# Fitting a nanobody to a bacterial chagasin-domain protein

The surface this nanobody covers is a stretch of beta strands and neighboring loops on a bacterial protein, the proteinase inhibitor I42 chagasin domain-containing protein. It mixes charged side chains with aromatic and aliphatic ones. The structures here are computed, not measured, so every effect on binding is a prediction.

Target sequence: MDNATHHFEQSHFGTLHEVGLYDEVSIELLEYATAGFRWEITYESPEAVEVIDSEYVPPESDAAGAAGLRRFRLRLVREGHVRLALQMICPFRKDDPPAASGTIELQVRP

Starting nanobody: QVQLQESGGGLVQAGGSLRLSCAASGNISSIDAIGWYRQAPGKEREFVAGILYGATLYADSVKGRFTISRDNAKNTVYLQMNSLKPEDTAVYYCAARSSFGAEEYWGQGTQVTVSS

Predicted starting complex, target first:
């Protein structure tokens, strides 16, 4: 049986999902990179997550404040609960408040 | 692991220029924020300039004199430092930040000395 790919976006913040071991997760979020902010993802159990990549797709519009799209791709490599924490921050001024934040929770089953 | 190697430091007279390089290697696929920091003796480390996909940022003290740029083919970030002043004397560190796991990576530093 092939592994599944699960797609999440900002509307999924604060939700819990059941997923399979070795499934992929794609998280797509609006990002305001021209202001020096970008999404970071952290996880309480780093050993449960295999990073695939992170991609930024710029907006088609030149308008000030236009958002691009951030995509995180990762694979779930350990059973159990995985909490993904997401914050849109300026990486050079980490003590500044995030522009946005949220969580996605996963229960990884065989 | 990510490794960062700075180069290009040295001794220069006030008003002169230097170009620093920061070469990145290892598992760099998640590294999208690279910047320069500096620390003078007896002072706290301070942000100088940073490059992020879609943006460059500068400390007020270096705006108009320093330029950060990136050569993606070489995985290298540059800091062009013009109109150098004695107060720019410091160890300059390259730092990178991953969007995964909030991990930070630091080089060993390169000395810049600006004589009057």
């Amino acid at each position: 049986m092939d592994n599944a790919t699960h797609h999440f976006e900002q509307s999924h913040f604060g939700t819990l999902h059941e997923v399979g071991l070795y499934d992929e997760v794609s998280i797509e979020l609006l990002e305001y990179a021209t202001a020096g902010f970008r999404w970071e993802i952290t996880y309480e159990s780093p050993e449960a997550v295999e990073v695939i990549d992170s991609e930024y797709v710029p907006p088609e519009s030149d308008a000030a404040g236009a958002a691009g799209l951030r995509r995180f791709r990762l694979r779930l490599v350990r059973e159990g609960h995985v909490r993904l924490a997401l914050q849109m921050i300026c990486p050079f001024r980490k003590d500044d408040p995030p522009a946005a934040s949220g969580t996605i929770e996963l229960q990884v089953r065989p | 692991q990510v490794q960062l190697q700075e180069s290009g430091g040295g001794l220069v007279q006030a008003g002169g220029s230097l170009r620093l390089s920061c070469a990145a290697s290892g598992n760099i696929s998640s590294i999208d924020a690279i910047g320069w920091y500096r620390q003078a003796p007896g002072k706290e480390r301070e942000f100088v300039a940073g490059i992020l996909y879609g943006a460059t940022l500068y400390a007020d003290s270096v705006k108009g004199r320093f330029t950060i740029s990136r050569d993606n083919a070489k995985n290298t970030v540059y800091l062009q430092m013009n109109s150098l002043k004695p107060e720019d004397t410091a160890v300059y560190y390259c730092a990178a930040r991953s969007s995964f796991g909030a991990e930070e990576y630091w080089g060993q530093g390169t000395q810049v000395t600006v004589s009057s």

Numbering runs sequentially along each chain, with no antibody scheme. Each round changes the best design so far, called the parent sequence, and is compared with it.

## Round 1

How is predicted binding affected by G50L, Y53F and A102Q? Very negatively. The variant has no reliable placement on the target and is dropped.

In the parent's CDR2, G50 grazes target F92 and Y53 rests against target Y56 and P58. A102, in CDR3, lightly touches target E40, I41 and T42. Added bulk at 50 or 102 could crowd the interface, or the tyrosine hydroxyl could be missed, but these possibilities cannot be separated here.

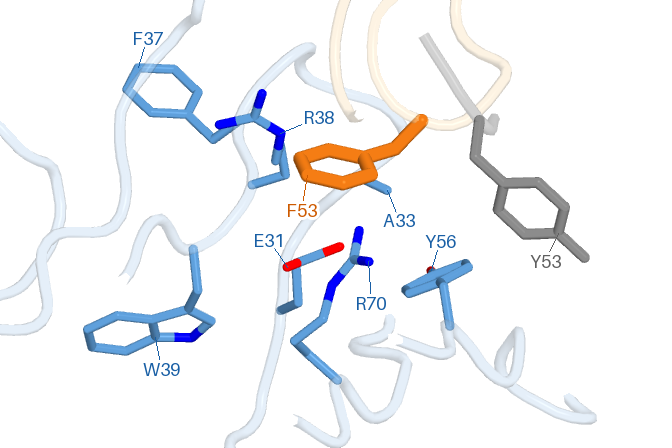
Y53F laid onto the parent's pose near target E31, Y56 and R70, with the old side chain gray, the new one orange and target residues blue. Here and below, any dashes link polar atoms that lie close in one sampled model; only those that persist from model to model count as bonds in the text.

## Round 2

Judge the L57F variant: does predicted binding drop? No, it climbs, and L57F joins the parent sequence.

Leucine at this CDR2 position lies against target G36 and F92. Phenylalanine keeps both and reaches target A35, so its broad ring probably covers this nonpolar patch more fully. In CDR3, F100 also picks up target L74, and a backbone hydrogen bond with target R38 passes from R97 to S98.

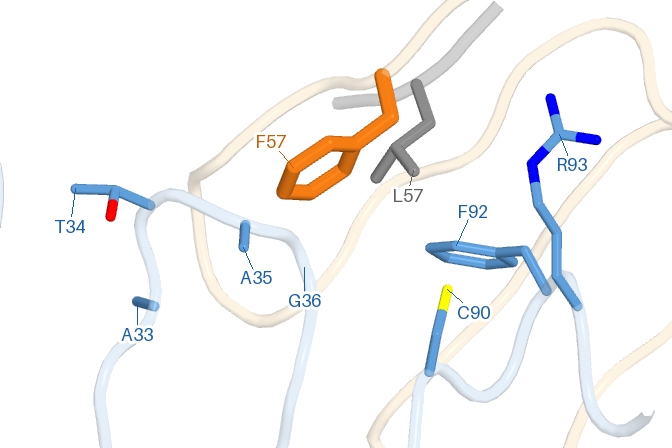
L57F beside target A35, G36 and F92.

## Round 3

True or false: do D32N and S99Y weaken predicted binding? True, and severely. No dependable complex emerges, so the parent stays.

D32 in CDR1 forms salt bridges with target R38 and R70, which neutral asparagine cannot make. S99 in CDR3 sits against target R38 and F72, hydrogen-bonds to target R70 and pairs its backbone with target I41. Tyrosine may be too large there. Either change could explain the loss.

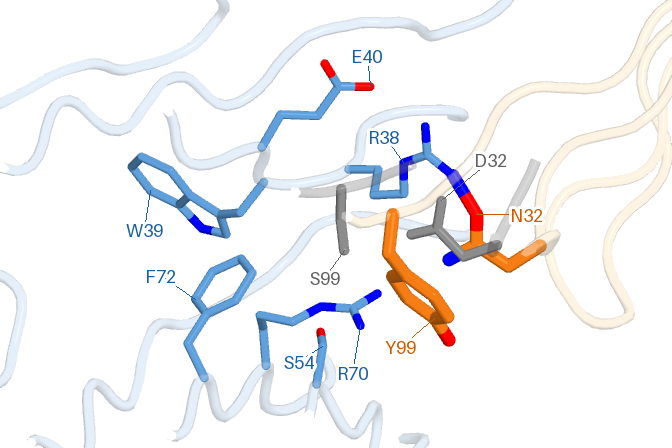
S99Y and D32N near target R38, R70 and F72.

## Round 4

Is the version with G54R and F100V expected to bind better than the parent? Yes, it is the better predicted binder, and both changes carry forward.

F100 in CDR3 spreads across target I41, V51, D53, S54, F72 and L74. Valine keeps I41, V51 and F72, adds target Y43 and leaves the others. A compact side chain may suit this hydrophobic patch while staying clear of its polar rim. CDR2 position 54 makes no lasting contact before or after, but neither change can be credited alone.

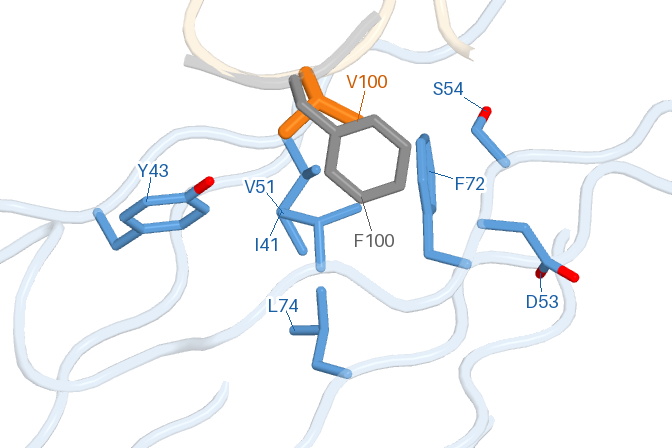
F100V among target I41, Y43, V51 and F72.

## Round 5

Suppose F57L and S99A were introduced: what would happen to binding? Little change is predicted, and the parent is kept.

Leucine at 57 gives up target T34 and A35 while holding G36 and F92. Alanine at 99 loses the serine's hydrogen bond to target S54, keeps the backbone pairing with target I41 and gains target F72. Since phenylalanine helped earlier, the changes may offset each other, or its advantage may depend on the surrounding sequence.

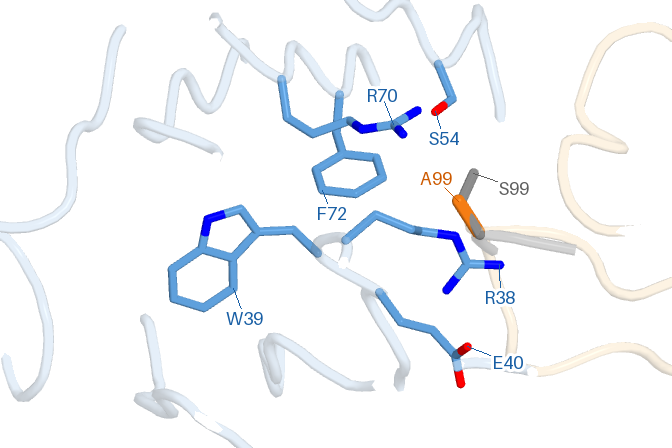
S99A near target R38, S54 and F72.

## Round 6

What does E104V do to predicted binding? It weakens it, and the change is discarded.

E104, late in CDR3, lies against target K94 and forms a salt bridge with it. Valine is shorter, uncharged and makes no lasting contact. A new contact between binder A102 and target E40 apparently fails to compensate. This single change suggests that an acidic partner for K94 is useful.

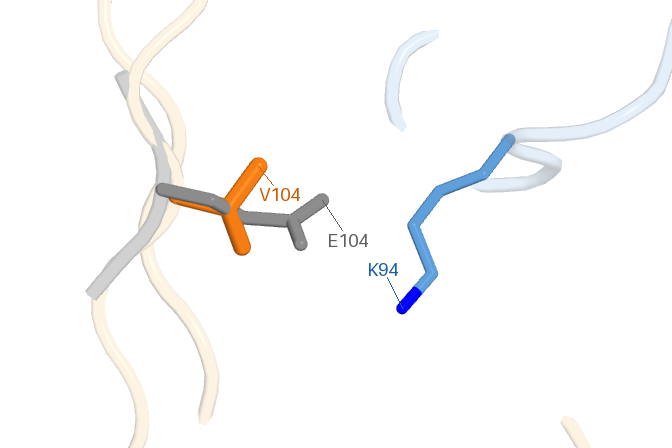
E104V beside target K94.

## Round 7

Take G50R with Y53F: does predicted binding fall? Yes, steeply. The variant finds no convincing position on the target and is set aside.

In the parent, G50 brushes target F92 and Y53 leans on target Y56. As in round 1, a large side chain replaces the glycine while the tyrosine loses its hydroxyl. Because these changes again arrive together, the cause remains open.

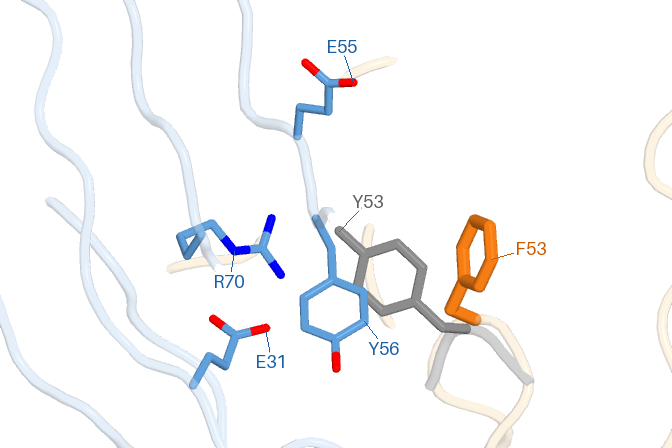
Y53F laid onto the parent's pose near target E31, Y56 and R70.

## Round 8

Is it true that I34L and S98R make a weaker predicted binder? True, far weaker, so neither is kept.

CDR1 position 34 only skims target F92, as isoleucine or leucine. In CDR3, S98 makes a backbone hydrogen bond to target R38, whereas arginine merely brushes target R38 and E40. A long, positive side chain near R38 plausibly disturbs the loop, though the leucine could contribute.

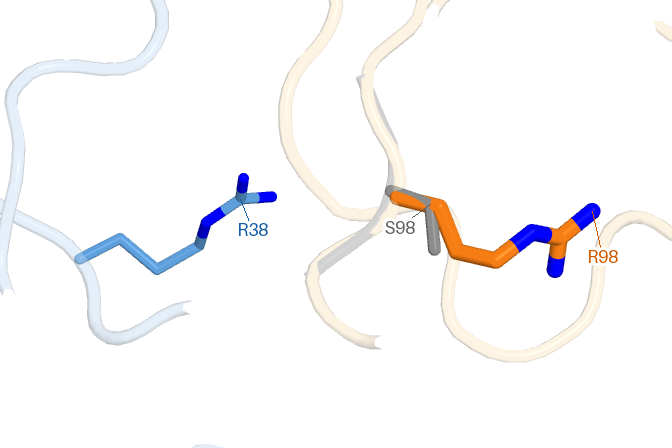
S98R beside target R38.

## Round 9

Do S29F, S30G and A55Y together give a better predicted binder than the parent? Yes, they do, and all three enter the parent sequence.

In CDR1, S29 has no steady contact, but phenylalanine reaches target V51 and D53. Position 30 stays off the target. In CDR2, A55 just grazes target A33 and T34, while tyrosine lies against both, extends to target Y56 and D62, and hydrogen-bonds to D62. Binder Y53 also gains a hydrogen bond to target E31 and contact with target A33. The new rings probably cover previously unused surface, although their shares of the gain are unknown.

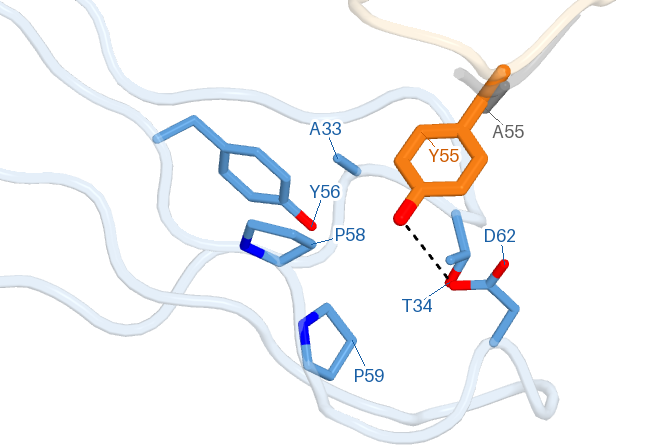
A55Y among target A33, T34, Y56 and D62.

## Round 10

If I28T and I34V were made, what would become of binding? It would probably change very little, and the parent stands.

Both positions are in CDR1. Position 28 has no lasting contact either way, and valine at 34 skims target F92 just as isoleucine does. Binder F29 gains target I52, while R97 loses a backbone hydrogen bond to target R38. Neither changed side chain seems to carry much of the interface.

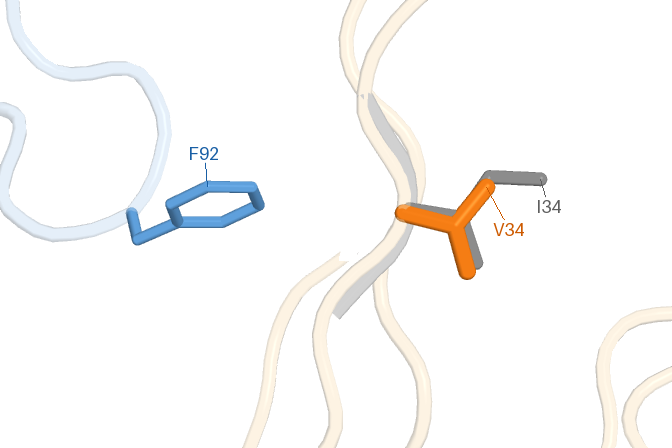
I34V near target F92.

## Round 11

How does predicted binding respond to I34V, G101I and E103K? It hardly responds, so none is adopted.

Position 34 still grazes target F92, and CDR3 position 103 stays off the target despite its reversed charge. Isoleucine at 101 loses the glycine's backbone pairing with target I41, but binder V100 gains a backbone hydrogen bond to target Y43. Binder R97 and S98 lose their bonds to target R38, and F29 leaves target D53. CDR3 appears able to rearrange at little net cost.

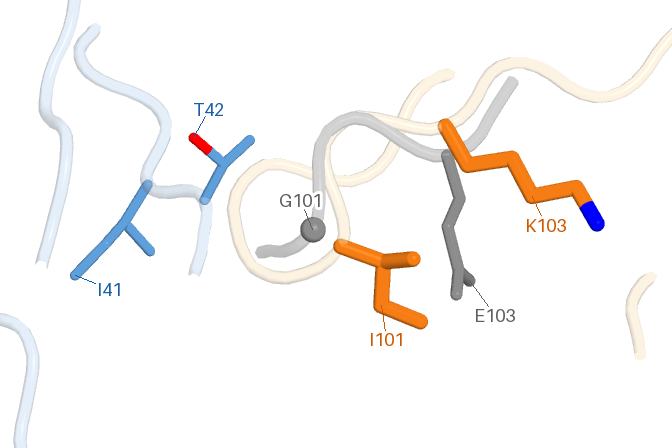
G101I and E103K, with target I41 and T42.

## Round 12

Consider G35L with I51F: does predicted binding drop? Yes, it drops sharply. The variant cannot be placed with confidence and is rejected.

G35 in CDR1 and I51 in CDR2 each touch target F92 only lightly. Both replacements add bulk, which might crowd F92 or disturb the nanobody's own packing. Such faint contacts do not reveal which change is responsible.

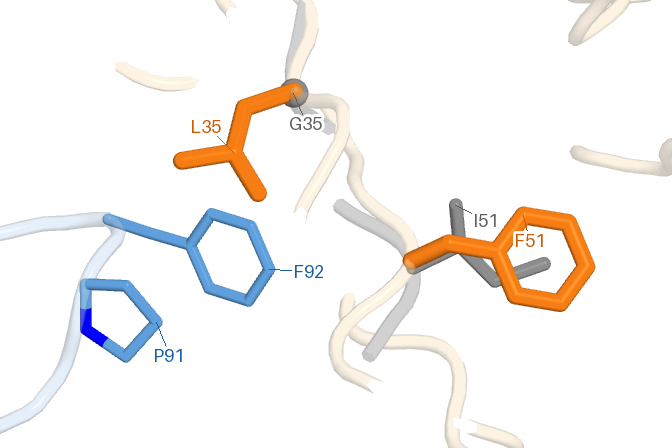
G35L and I51F laid onto the parent's pose near target P91 and F92.

## Round 13

True or false: are I34L and I51L expected to weaken binding? False. Predicted binding barely shifts, and the parent remains.

Both leucines keep the light touch on target F92, though binder R97 loses its backbone hydrogen bond to target R38. These swaps preserve size and hydrophobicity, which may be why they are tolerated. Seeing I34L accepted here makes S98R the likelier cause of the loss in round 8.

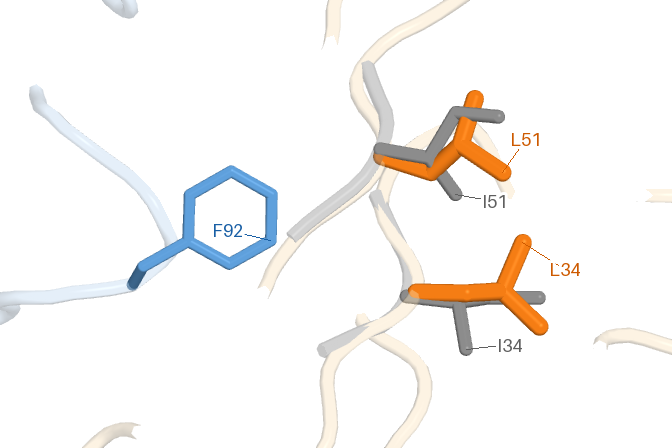
I34L and I51L near target F92.

## Round 14

Would G50R alone make a better predicted binder than the parent? No, a far poorer one, with no trustworthy arrangement on the target. It is not kept.

G50 lies at the edge of target F92, and having no side chain probably leaves room for that ring. Crowding would fit the results with both leucine and arginine. It could account for rounds 1 and 7, leaving the effect of Y53F itself unknown.

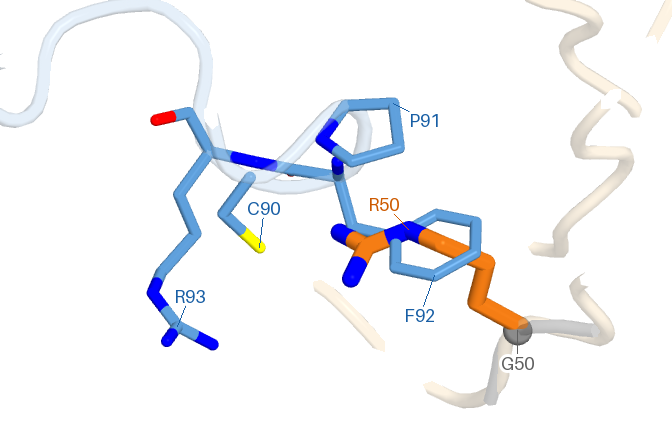
G50R laid onto the parent's pose near target P91, F92 and R93.

## Round 15

Suppose the binder carried F29Y, A33S and G101L: how would it bind? About the same, by prediction, so the parent is unchanged.

Tyrosine at 29 leaves target V51, keeps D53 and hydrogen-bonds to the backbone of target S54. Serine at 33 is small enough to retain alanine's contacts with target P91 and F92. Leucine at 101 echoes isoleucine: the backbone pairing with target I41 and the bonds from R97 and S98 to target R38 disappear, while V100 bonds to target Y43. Gains and losses seem to balance.

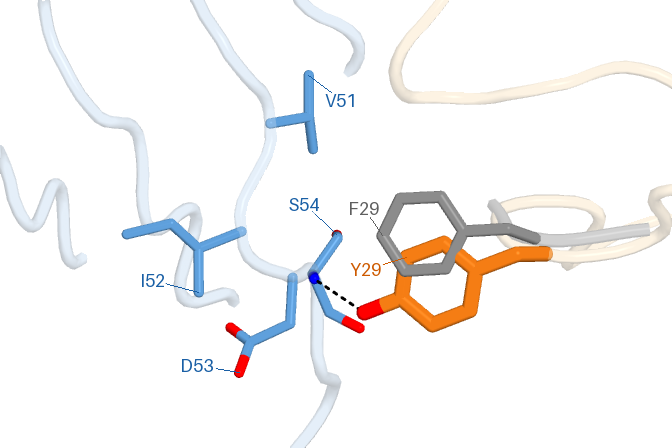
F29Y beside target V51, D53 and S54.

## Round 16

How is predicted binding affected by Y55A and V100F? Very negatively, and these returns to the starting residues are discarded.

Alanine at 55 loses target Y56 and D62 and only grazes target A33 and T34. Phenylalanine at 100 trades target Y43 for D53, S54 and L74. Hydrogen bonds also vanish between binder Y53 and target E31, and between framework Y37 and the backbone of target F92. The result supports keeping Y55 and V100 without showing which matters more.

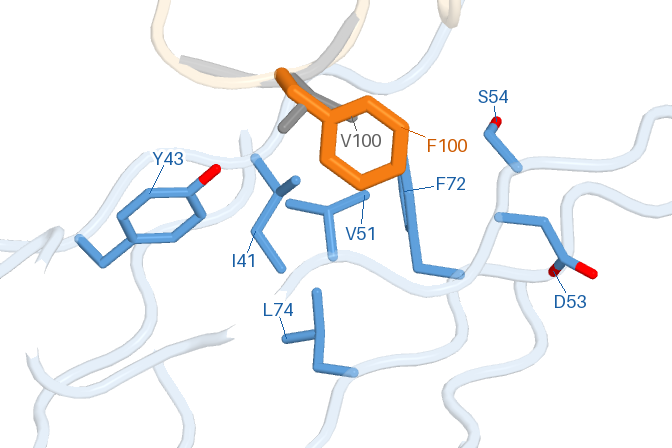
V100F among target I41, Y43, V51, D53 and F72.

## Round 17

Judge Y55K with G101L: does predicted binding decline? Yes, greatly, and the parent is retained.

Lysine at 55 keeps only target T34, forming no salt bridge with target D62 despite its opposite charge. Binder Y53 again loses its bond to target E31. Leucine at 101 gives up the backbone pairing with target I41, but it was tolerated in round 15. Losing tyrosine's ring and hydroxyl is therefore the likelier cause.

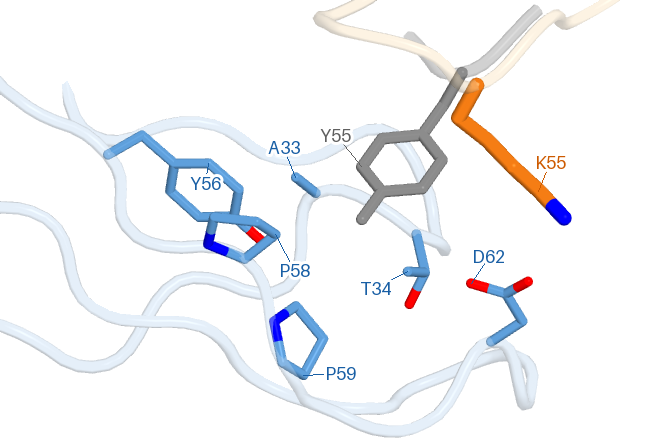
Y55K near target A33, T34, Y56 and D62.

## Round 18

Is it true that A33P and L52I weaken predicted binding? True, it becomes weaker, and both are dropped.

Proline at 33 keeps target P91 and F92 and adds R38. Isoleucine at 52, in CDR2, holds target G36 and F92 but exchanges target A33 and R38 for P91. Binder D32 gains a backbone bond to target R38 yet loses its salt bridge with R70, and binder Y37 and Y53 lose their bonds to target F92 and E31. A rigid proline or a differently branched side chain may shift these polar partners out of line.

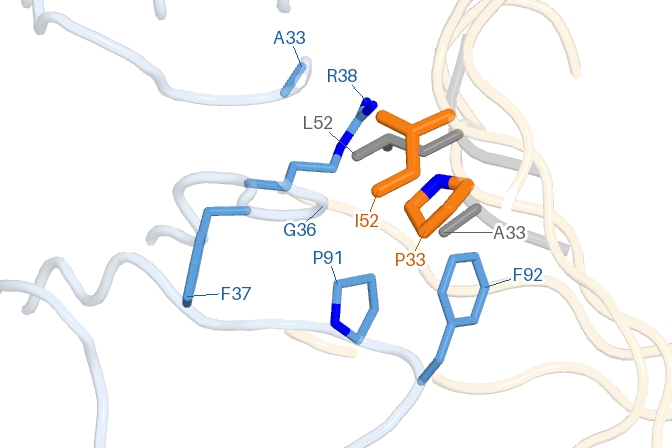
L52I and A33P near target G36, R38, P91 and F92.

## Round 19

Is the variant with F29R and R54S a better predicted binder than the parent? No, they are on par, and the parent stays.

Arginine at 29 replaces the ring's contacts with target V51 and D53 with a hydrogen bond to the backbone of target I52. Binder R54 forms a salt bridge with target D62 in this parent, and serine loses it. Neither the ring nor that bridge appears essential, though the new bond may compensate.

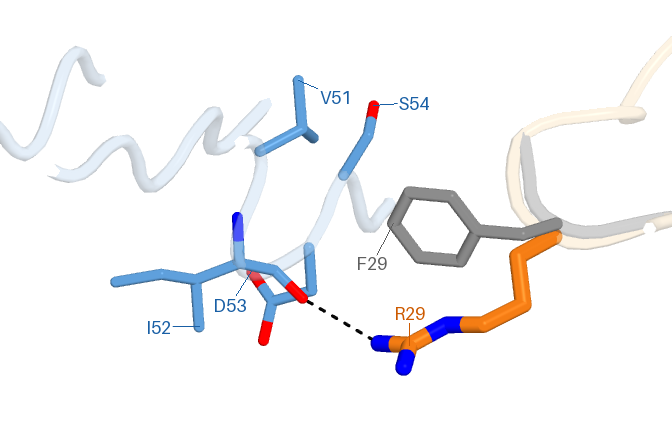
F29R beside target V51, I52 and D53.

## The resulting design

The best design is the one from round 9, carrying S29F, S30G, G54R, A55Y, L57F and F100V. It has a confidently modeled interface and is predicted to bind far better than the starting nanobody.

Final sequence: QVQLQESGGGLVQAGGSLRLSCAASGNIFGIDAIGWYRQAPGKEREFVAGILYRYTFYADSVKGRFTISRDNAKNTVYLQMNSLKPEDTAVYYCAARSSVGAEEYWGQGTQVTVSS

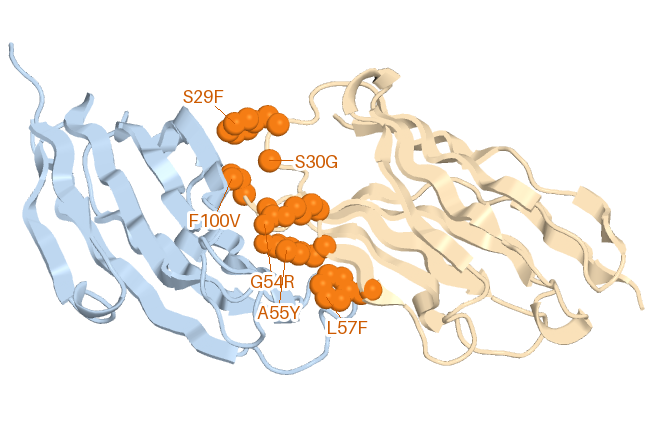
The final complex, with the target pale blue, the binder pale orange and side chains that differ from the start shown as orange spheres.

## What does this target want from a binder?

The predictions favor aromatic side chains in CDR2: tyrosine at 55, covering target A33, T34 and Y56 and bonding to D62, and phenylalanine at 57, over target G36 and F92. Binder A33, F47 and L52 also surround target F92. In CDR3, they favor a compact hydrophobic residue at 100 against target I41, Y43, V51 and F72, although valine is never tested alone.

They also favor acids facing the target's basic residues, with E104 near K94 and, less certainly, D32 near R38 and R70. Binder R97 pairs with target E40. Small residues at 98 and 99 appear to suit the strand carrying target R38 and I41.

The clearest thing to avoid is a large side chain in place of binder G50. Evidence from combined changes also argues against bulk at 35 and 51, arginine at 98, tyrosine at 99, alanine or lysine at 55, and A33P with L52I. Binder positions 28, 29, 34, 54, 101 and 103 accept the alternatives tried in at least some combinations, with little predicted change in binding.